Researcher: What surface does this nanobody cover on its target, a type II toxin-antitoxin VapC family toxin from Euryarchaeota?

The target is: MTSENLRIMDANVIIYALIEQNRPNLNSKTVNLKKNSRKIVKRVTEGEKVHITTTQISEAANILEKLTEQDISIRIQRFLLEHPSFRIIETTVQDMKDAHRVVETYKDNKIGLNDAIAYVTMQKLNCKEIYTFDKHFDIFQDVVRIEN

The starting binder is: QVQLVESGGGLVQPGGSLRLSCAASGFTFDDDNGNLVGWFRQAPGQGLEAVAAILLLFGITYYADSVKGRFTISRDNSKNTLYLQMNSLRAEDTAVYYCAAQDRPYSLSAGSFDYWGQGTLVTVSS

Backbone model:
């Protein structure tokens, strides 16, 4: 583990950057999602180092397999697995168990298991910032969502 | 209103080189664009073949097996131009070459590309 203060990247940043296209006359919220996801990805491709979990890579791949042909999904998988900007964090059985307890604790907020895994990983890494458009992370007082 | 215009084709001897250019209007090849762009070719009596492509934002490239190591796709954002550098040309590279772009990346098949240039002829012969 480096001493760098790295952010973690959520799968939805990759999805929005690849699938959502910039179009004139879109409402301001939609334009910001597309623009900001692409800005994040551009910084990462240009050398900003980020954490990404094995679970987030799998989630991105599964979604892209549905939204694109397999050749595109395979190439994104290779990018996520091999690009030097990504510090890949293995999701362990213990991480899954800890994430399950987070889901139980916040059941009324309907936190998903993959979000909880990201949160548990952030706690292990003493990581406070996440690139995500998922507002579920706002329930965590020790987490800051970065949308740009 | 998107226009793609190819140039740089011509007659070249086997082993020679050419660089094709694709100038765009109403469309950008810059790093902020999430589009899939590339080059197709069509030899006489043959279907369209994807030659090279790039996912602009990610910098992810594709090359047909027949051209790997000989062709290089690139772009110049200041000129809004996509390039295909073709080295070690062979007779079987003779074709009309097309620049094409896909608004929403889906596949490398020709049918998924939304915008097409008019093509530029490359002839490789003695």
């Amino acid at each position: 583990m480096t001493s760098e203060n790295l952010r973690i990247m959520d799968a939805n940043v990759i999805i929005y950057a690849l699938i959502e296209q910039n179009r004139p006359n879109l409402n301001s919220k939609t334009v910001n999602l597309k623009k900001n996801s692409r800005k994040i990805v551009k910084r990462v491709t240009e050398g900003e180092k980020v954490h990404i979990t094995t679970t987030q890579i799998s989630e991105a791949a599964n979604i892209l397999e549905k939204l694109t042909e397999q050749d595109i999904s395979i190439r994104i998988q290779r990018f996520l697995l091999e690009h030097p900007s990504f510090r890949i964090i293995e999701t362990t059985v213990q991480d899954m168990k800890d994430a399950h307890r987070v889901v139980e604790t916040y059941k009324d907020n309907k936190i998903g298991l993959n979000d909880a895994i990201a949160y548990v990983t952030m706690q292990k890494l003493n990581c406070k910032e996440i690139y995500t458009f998922d507002k579920h992370f706002d329930i965590f007082q020790d987490v800051v969502r970065i949308e740009n | 209103q998107v226009q793609l215009v190819e140039s740089g084709g011509g007659l070249v001897q086997p082993g020679g080189s050419l660089r094709l250019s694709c100038a765009a209007s109403g469309f950008t090849f810059d790093d902020d664009n999430g589009n899939l762009v590339g080059w197709f070719r069509q030899a006489p009596g043959q279907g369209l073949e994807a030659v090279a492509a790039i996912l602009l934002l990610f910098g992810i490239t594709y090359y047909a097996d027949s051209v790997k190591g000989r062709f290089t796709i690139s772009r110049d954002n200041s000129k809004n131009t996509l390039y295909l550098q073709m080295n070690s040309l062979r007779a079987e590279d003779t074709a009309v070459y097309y620049c094409a772009a896909q608004d929403r990346p889906y596949s490398l098949s020709a049918g998924s590309f939304d915008y097409w240039g008019q093509g530029t002829l490359v002839t490789v012969s003695s």

Modeller: A mostly helical patch, with hydrophobic L18, V41, I76 and F79 among charged R38, K42, E69 and R75. Numbering is sequential along each chain, without an antibody scheme. All structures and binding outcomes here are computed, not measured.

Researcher: What do binder mutations D31→Y and Y62→R do?

Modeller: D31, in CDR1, sits near the target's like-charged E46, and Y62, in CDR2, rests against target R75. The candidate is a far poorer predicted binder, with no reliable pose. Arginine may repel R75, though neither mutation is isolated.

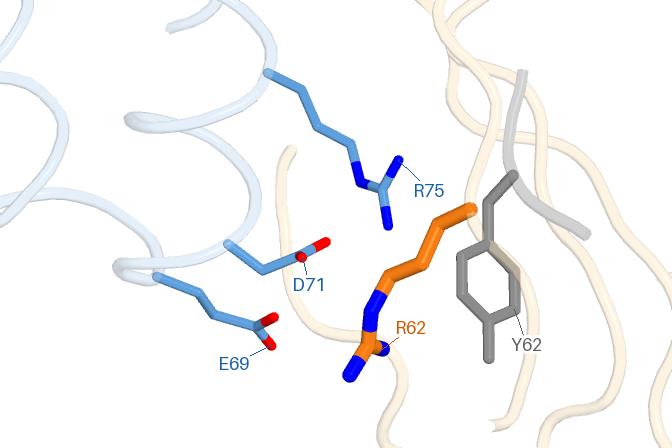
Binder Y62→R, old side chain gray and new orange, with target E69, D71 and R75 in blue. These views use one predicted model apiece and draw its polar contacts as dashes; the text follows the consensus of the predictions, so the two can differ.

Researcher: And S107→R, in CDR3?

Modeller: S107 lies against target E69. The mutation is expected to reduce affinity sharply. No convincing complex emerges despite the complementary charge, perhaps because arginine lacks room.

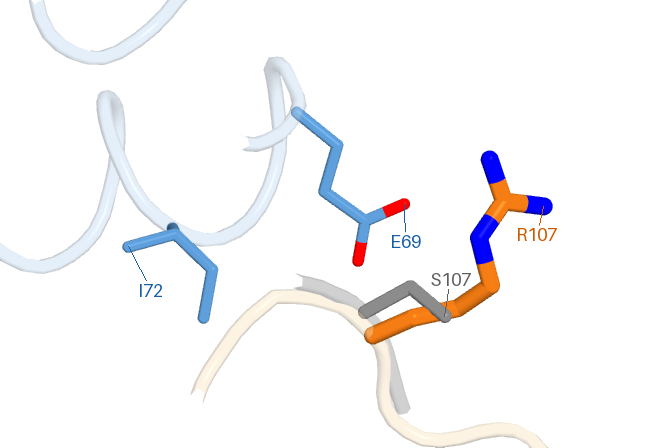
S107→R with target E69 and I72.

Researcher: What about D31→S with L108→Y?

Modeller: D31 neighbours target E46, while L108 in CDR3 grazes target D71. This is a better predicted binder and becomes the reference. Y108 lies against target D71, I72 and R75, hydrogen-bonding to R75. S31 makes little contact, and binder D30 gains a salt bridge to target K42. Both the broader ring and relief of charge repulsion could help.

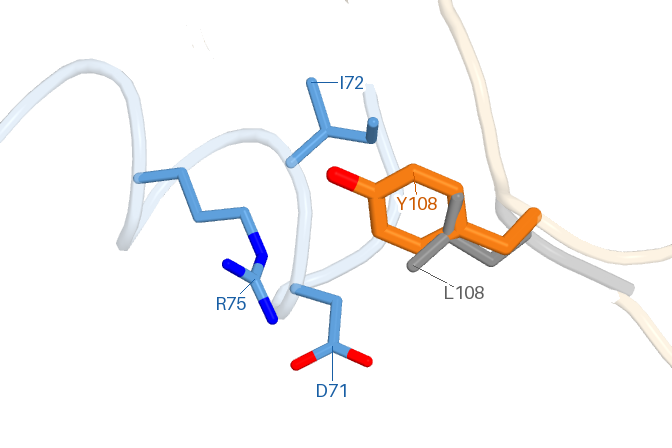
L108→Y with target D71, I72 and R75.

Researcher: From there, G34→D and R104→S?

Modeller: G34 skims target A17 and R38. R104 contacts target E20 and hydrogen-bonds to the backbone of L67. By the model, the candidate is less likely to bind. D34 forms a salt bridge with target K34, but S104 only brushes target E20 and N22, so losing arginine's reach may outweigh that gain.

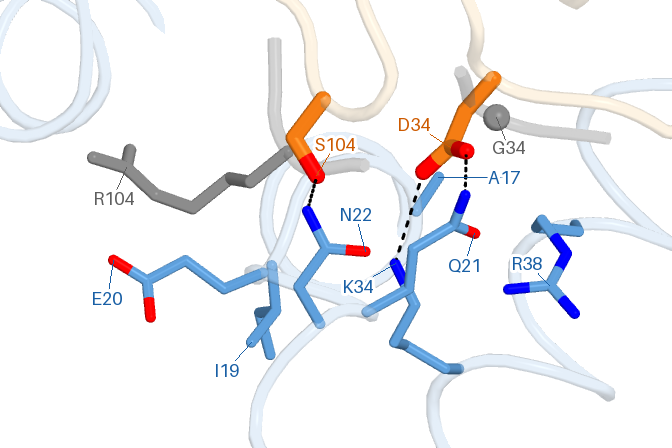
G34→D and R104→S with target E20, N22, K34 and R38.

Researcher: How do F58→S and R104→K fare?

Modeller: F58, in CDR2, meets target L18, V41 and F79, while R104 reaches target E20 and L67. Predicted affinity falls steeply, and the pose is uncertain. Serine probably leaves the hydrophobic patch uncovered, and lysine may not reproduce arginine's hydrogen bonding.

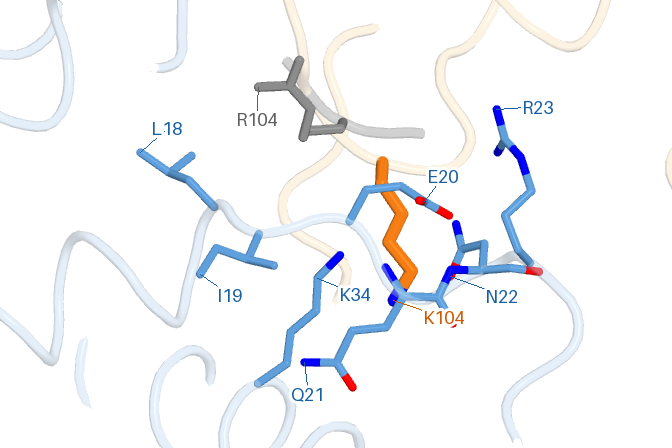
R104→K laid onto the reference pose, with target I19, E20 and Q21.

Researcher: And L55→Y with P105→E?

Modeller: L55 leans on target I76, and P105 lightly touches target L18 and T68. The model finds binding much less likely and cannot place the binder reliably. Either a bulky ring or a charge beside nonpolar surface could be responsible.

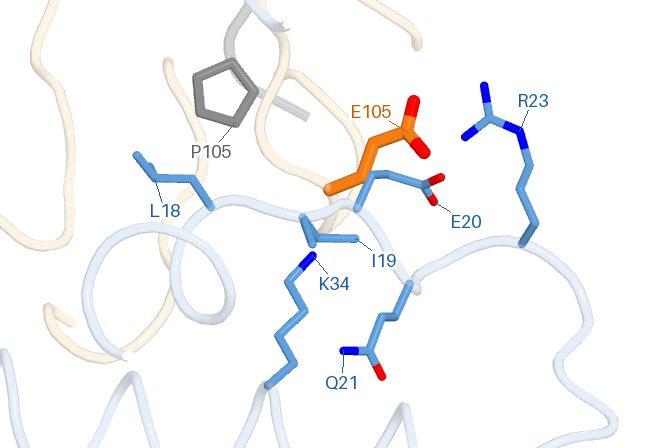
P105→E laid onto the reference pose, with target L18, I19 and E20.

Researcher: What does F58→L do alone?

Modeller: It replaces the ring facing target L18, V41 and F79. This is expected to enhance affinity, and the candidate becomes the reference. L58 keeps L18 and F79 but trades V41 for target I76. A smaller, still hydrophobic side chain seems to fit more comfortably.

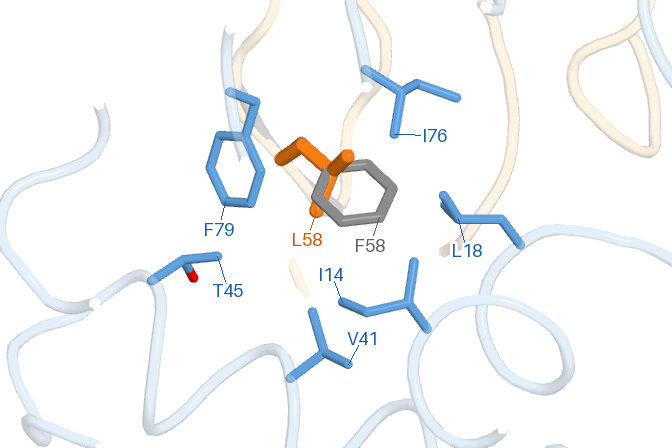
F58→L with target L18, V41, I76 and F79.

Researcher: What about L58→F with Y106→L?

Modeller: L58 touches target L18, I76 and F79. Y106 lies along target L67, T68 and E69, sharing a backbone hydrogen bond with E69. The result is a much poorer predicted binder. F58 reaches target V41 again, L106 retains only the backbone bond, and binder L55 and L57 lose target I76 and A17 respectively. The ring may displace its neighbours, although losing tyrosine could also matter.

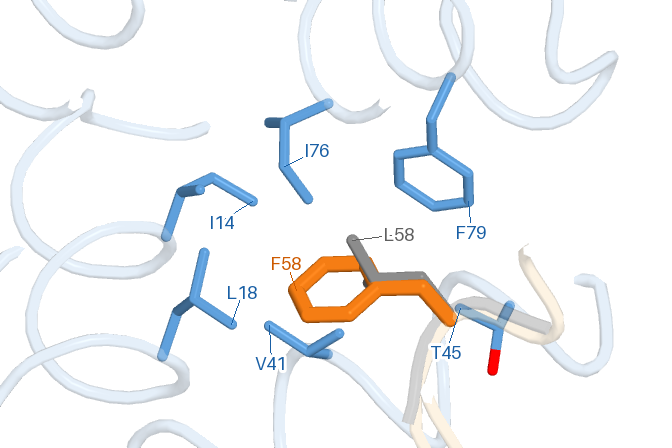
L58→F with target L18, V41, I76 and F79.

Researcher: And L58→T?

Modeller: Leucine spans target L18, I76 and F79. Threonine is expected to reduce affinity greatly and yields no dependable pose. It is probably too short and polar for this patch.

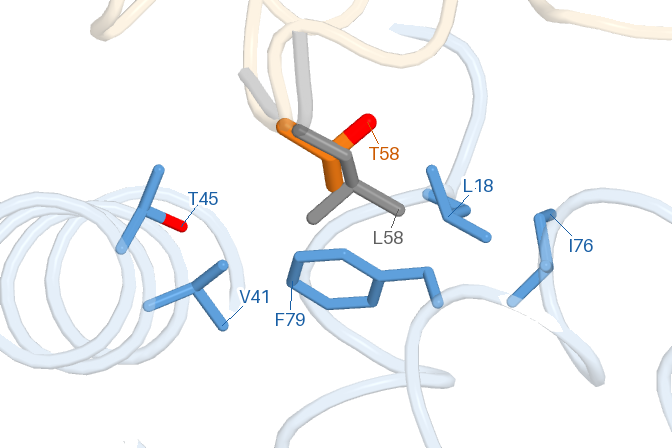
L58→T with target L18, I76 and F79.

Researcher: Suppose D30→Q accompanies L58→Y?

Modeller: D30 forms a salt bridge with target K42, and L58 occupies the hydrophobic patch. Binding becomes far less likely by the model, with no clear placement. Burying a hydroxyl could be costly, as could removing the charge pair.

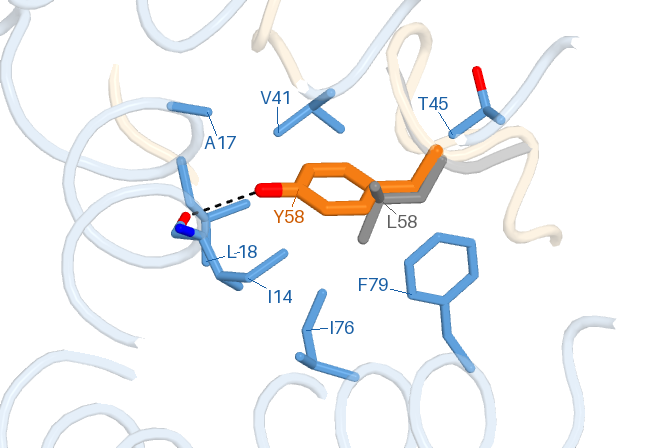
L58→Y with target L18, V41, I76 and F79.

Researcher: What happens with D32→Q and P105→Q?

Modeller: D32 also pairs with target K42, and P105 rests on target L18. A large loss of affinity is predicted. Q32 touches K42 without a salt bridge, and Q105 just reaches target E20. Binder G34 and Y106 gain hydrogen bonds to target R38, but Y106 shifts from target L67 to L18, and binder L55 loses L18 and I76. The new bonds apparently cannot compensate.

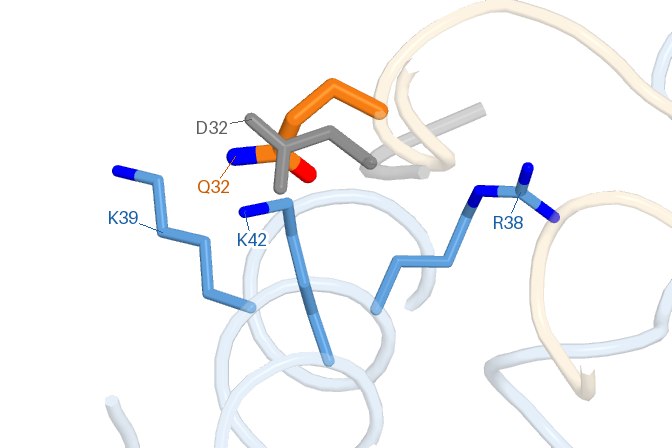
D32→Q with target R38, K39 and K42.

Researcher: And R104→H with S107→H?

Modeller: R104 contacts target I19, E20 and the L67 backbone, and S107 adjoins target E69. This candidate is a far poorer predicted binder, lacking a trustworthy pose. Histidine may be too short at 104, too bulky at 107, or both.

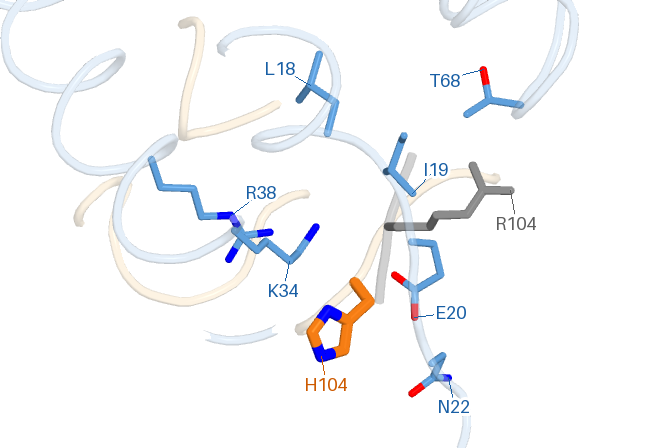
R104→H with target I19, E20 and T68.

Researcher: How about G34→R and I60→L?

Modeller: G34 skirts target A17, L18 and R38, while I60 sits against target R75, I76 and F79. The pair is expected to reduce affinity. L60 keeps those partners, but R34 approaches target R38, and binder D32 loses its salt bridge. Charge repulsion is a plausible cause.

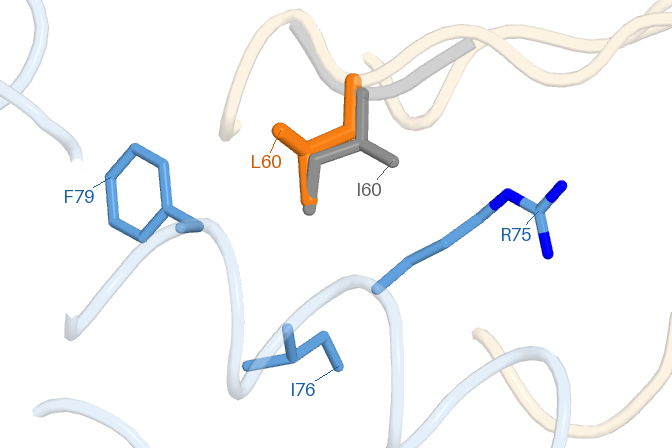
I60→L with target R75, I76 and F79.

Researcher: What does P105→I do?

Modeller: Proline touches target L18. Predicted affinity is essentially unchanged, so the reference stays. I105 adds target I72, and binder D32 gains a backbone hydrogen bond with target R38. These gains may be offset as D32 loses its salt bridge and binder Y106 leaves target L67.

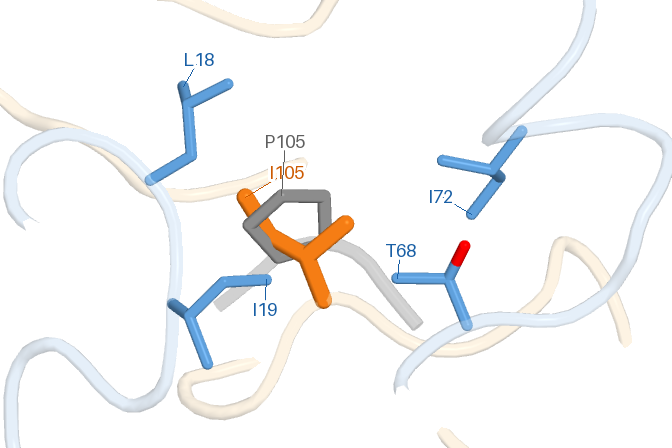
P105→I with target L18, I19, T68 and I72.

Researcher: And L36→M with L58→A?

Modeller: L36, in CDR1, hardly reaches target I72, whereas L58 engages target L18, I76 and F79. The model makes this candidate much less likely to bind and leaves its pose unresolved. Alanine probably covers too little, though methionine may contribute.

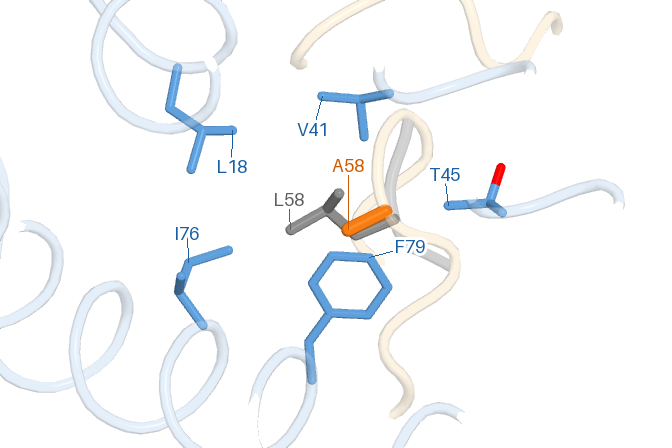
L58→A with target L18, I76 and F79.

Researcher: What about I60→S and S107→K?

Modeller: I60 covers target R75, I76 and F79, and S107 meets target E69. Expected affinity drops heavily, without a credible pose. Serine would sacrifice hydrophobic contact, and lysine may crowd position 107, as suspected for arginine and histidine.

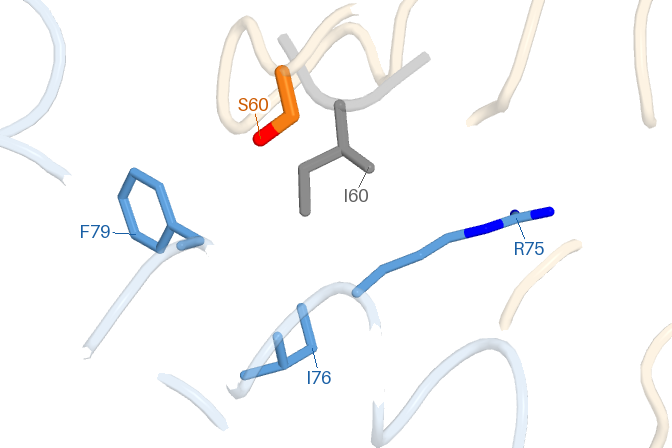
I60→S with target R75, I76 and F79.

Researcher: And L55→I with Y106→L?

Modeller: L55 contacts target L18 and I76, while Y106 runs along target L67, T68 and E69. This is a better predicted binder and becomes the reference. I55 keeps I76, L106 keeps the backbone bond to E69, and binder R104 gains target Q21. These contacts do not readily explain the improvement, and neither mutation can take sole credit.

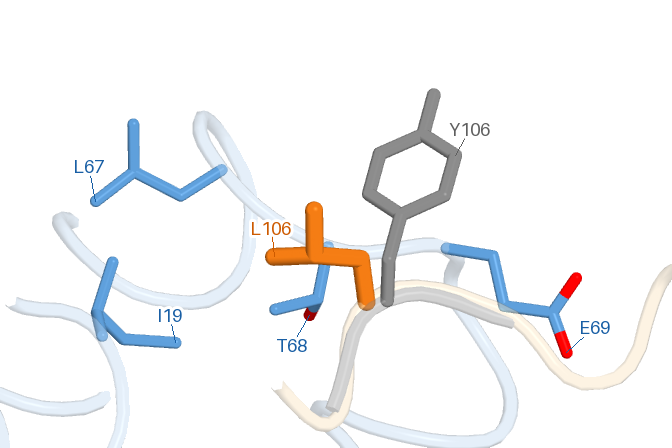
Y106→L with target I19, L67, T68 and E69.

Researcher: Which design is best overall?

Modeller: The one carrying D31→S, L55→I, F58→L, Y106→L and L108→Y. It is a far better predicted binder than the start, with moderate confidence in its interface.

Its sequence is: QVQLVESGGGLVQPGGSLRLSCAASGFTFDSDNGNLVGWFRQAPGQGLEAVAAIILLLGITYYADSVKGRFTISRDNSKNTLYLQMNSLRAEDTAVYYCAAQDRPLSYSAGSFDYWGQGTLVTVSS

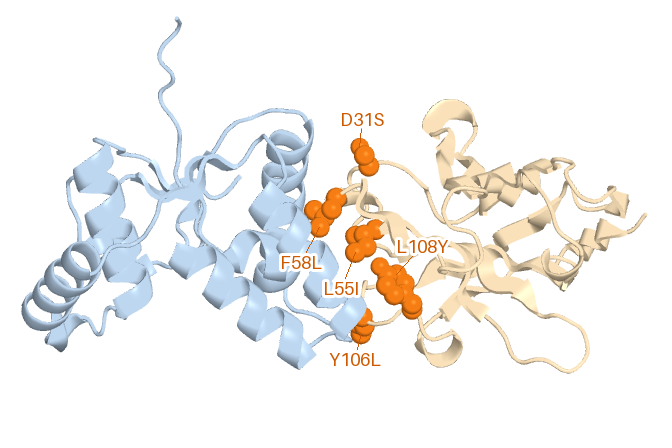
The final complex, target pale blue and binder pale orange, with side chains that differ from the start as orange spheres.

Researcher: What does this target want from a binder?

Modeller: The predictions favor aliphatic CDR2 residues, I55, L57, L58 and I60, over target L18, V41, I76 and F79. Position 58 is clearest, with leucine preferred to phenylalanine and strongly to threonine. Binder T61, Y62 and Y108 surround target R75, while binder D32 meets target K42.

In CDR3, they favor arginine at 104 near target I19 and Q21, and proline or isoleucine at 105 against target L18. Target E69 takes backbone hydrogen bonds from binder positions 106 and 108 and appears to suit a small serine at 107.

They argue against small or polar residues at binder positions 58 and 60, bulk at 107, positive charges beside target R38 or R75, and removing the acids near target K42. Most of those warnings come from paired mutations, so they are less certain than those against L58→T and S107→R.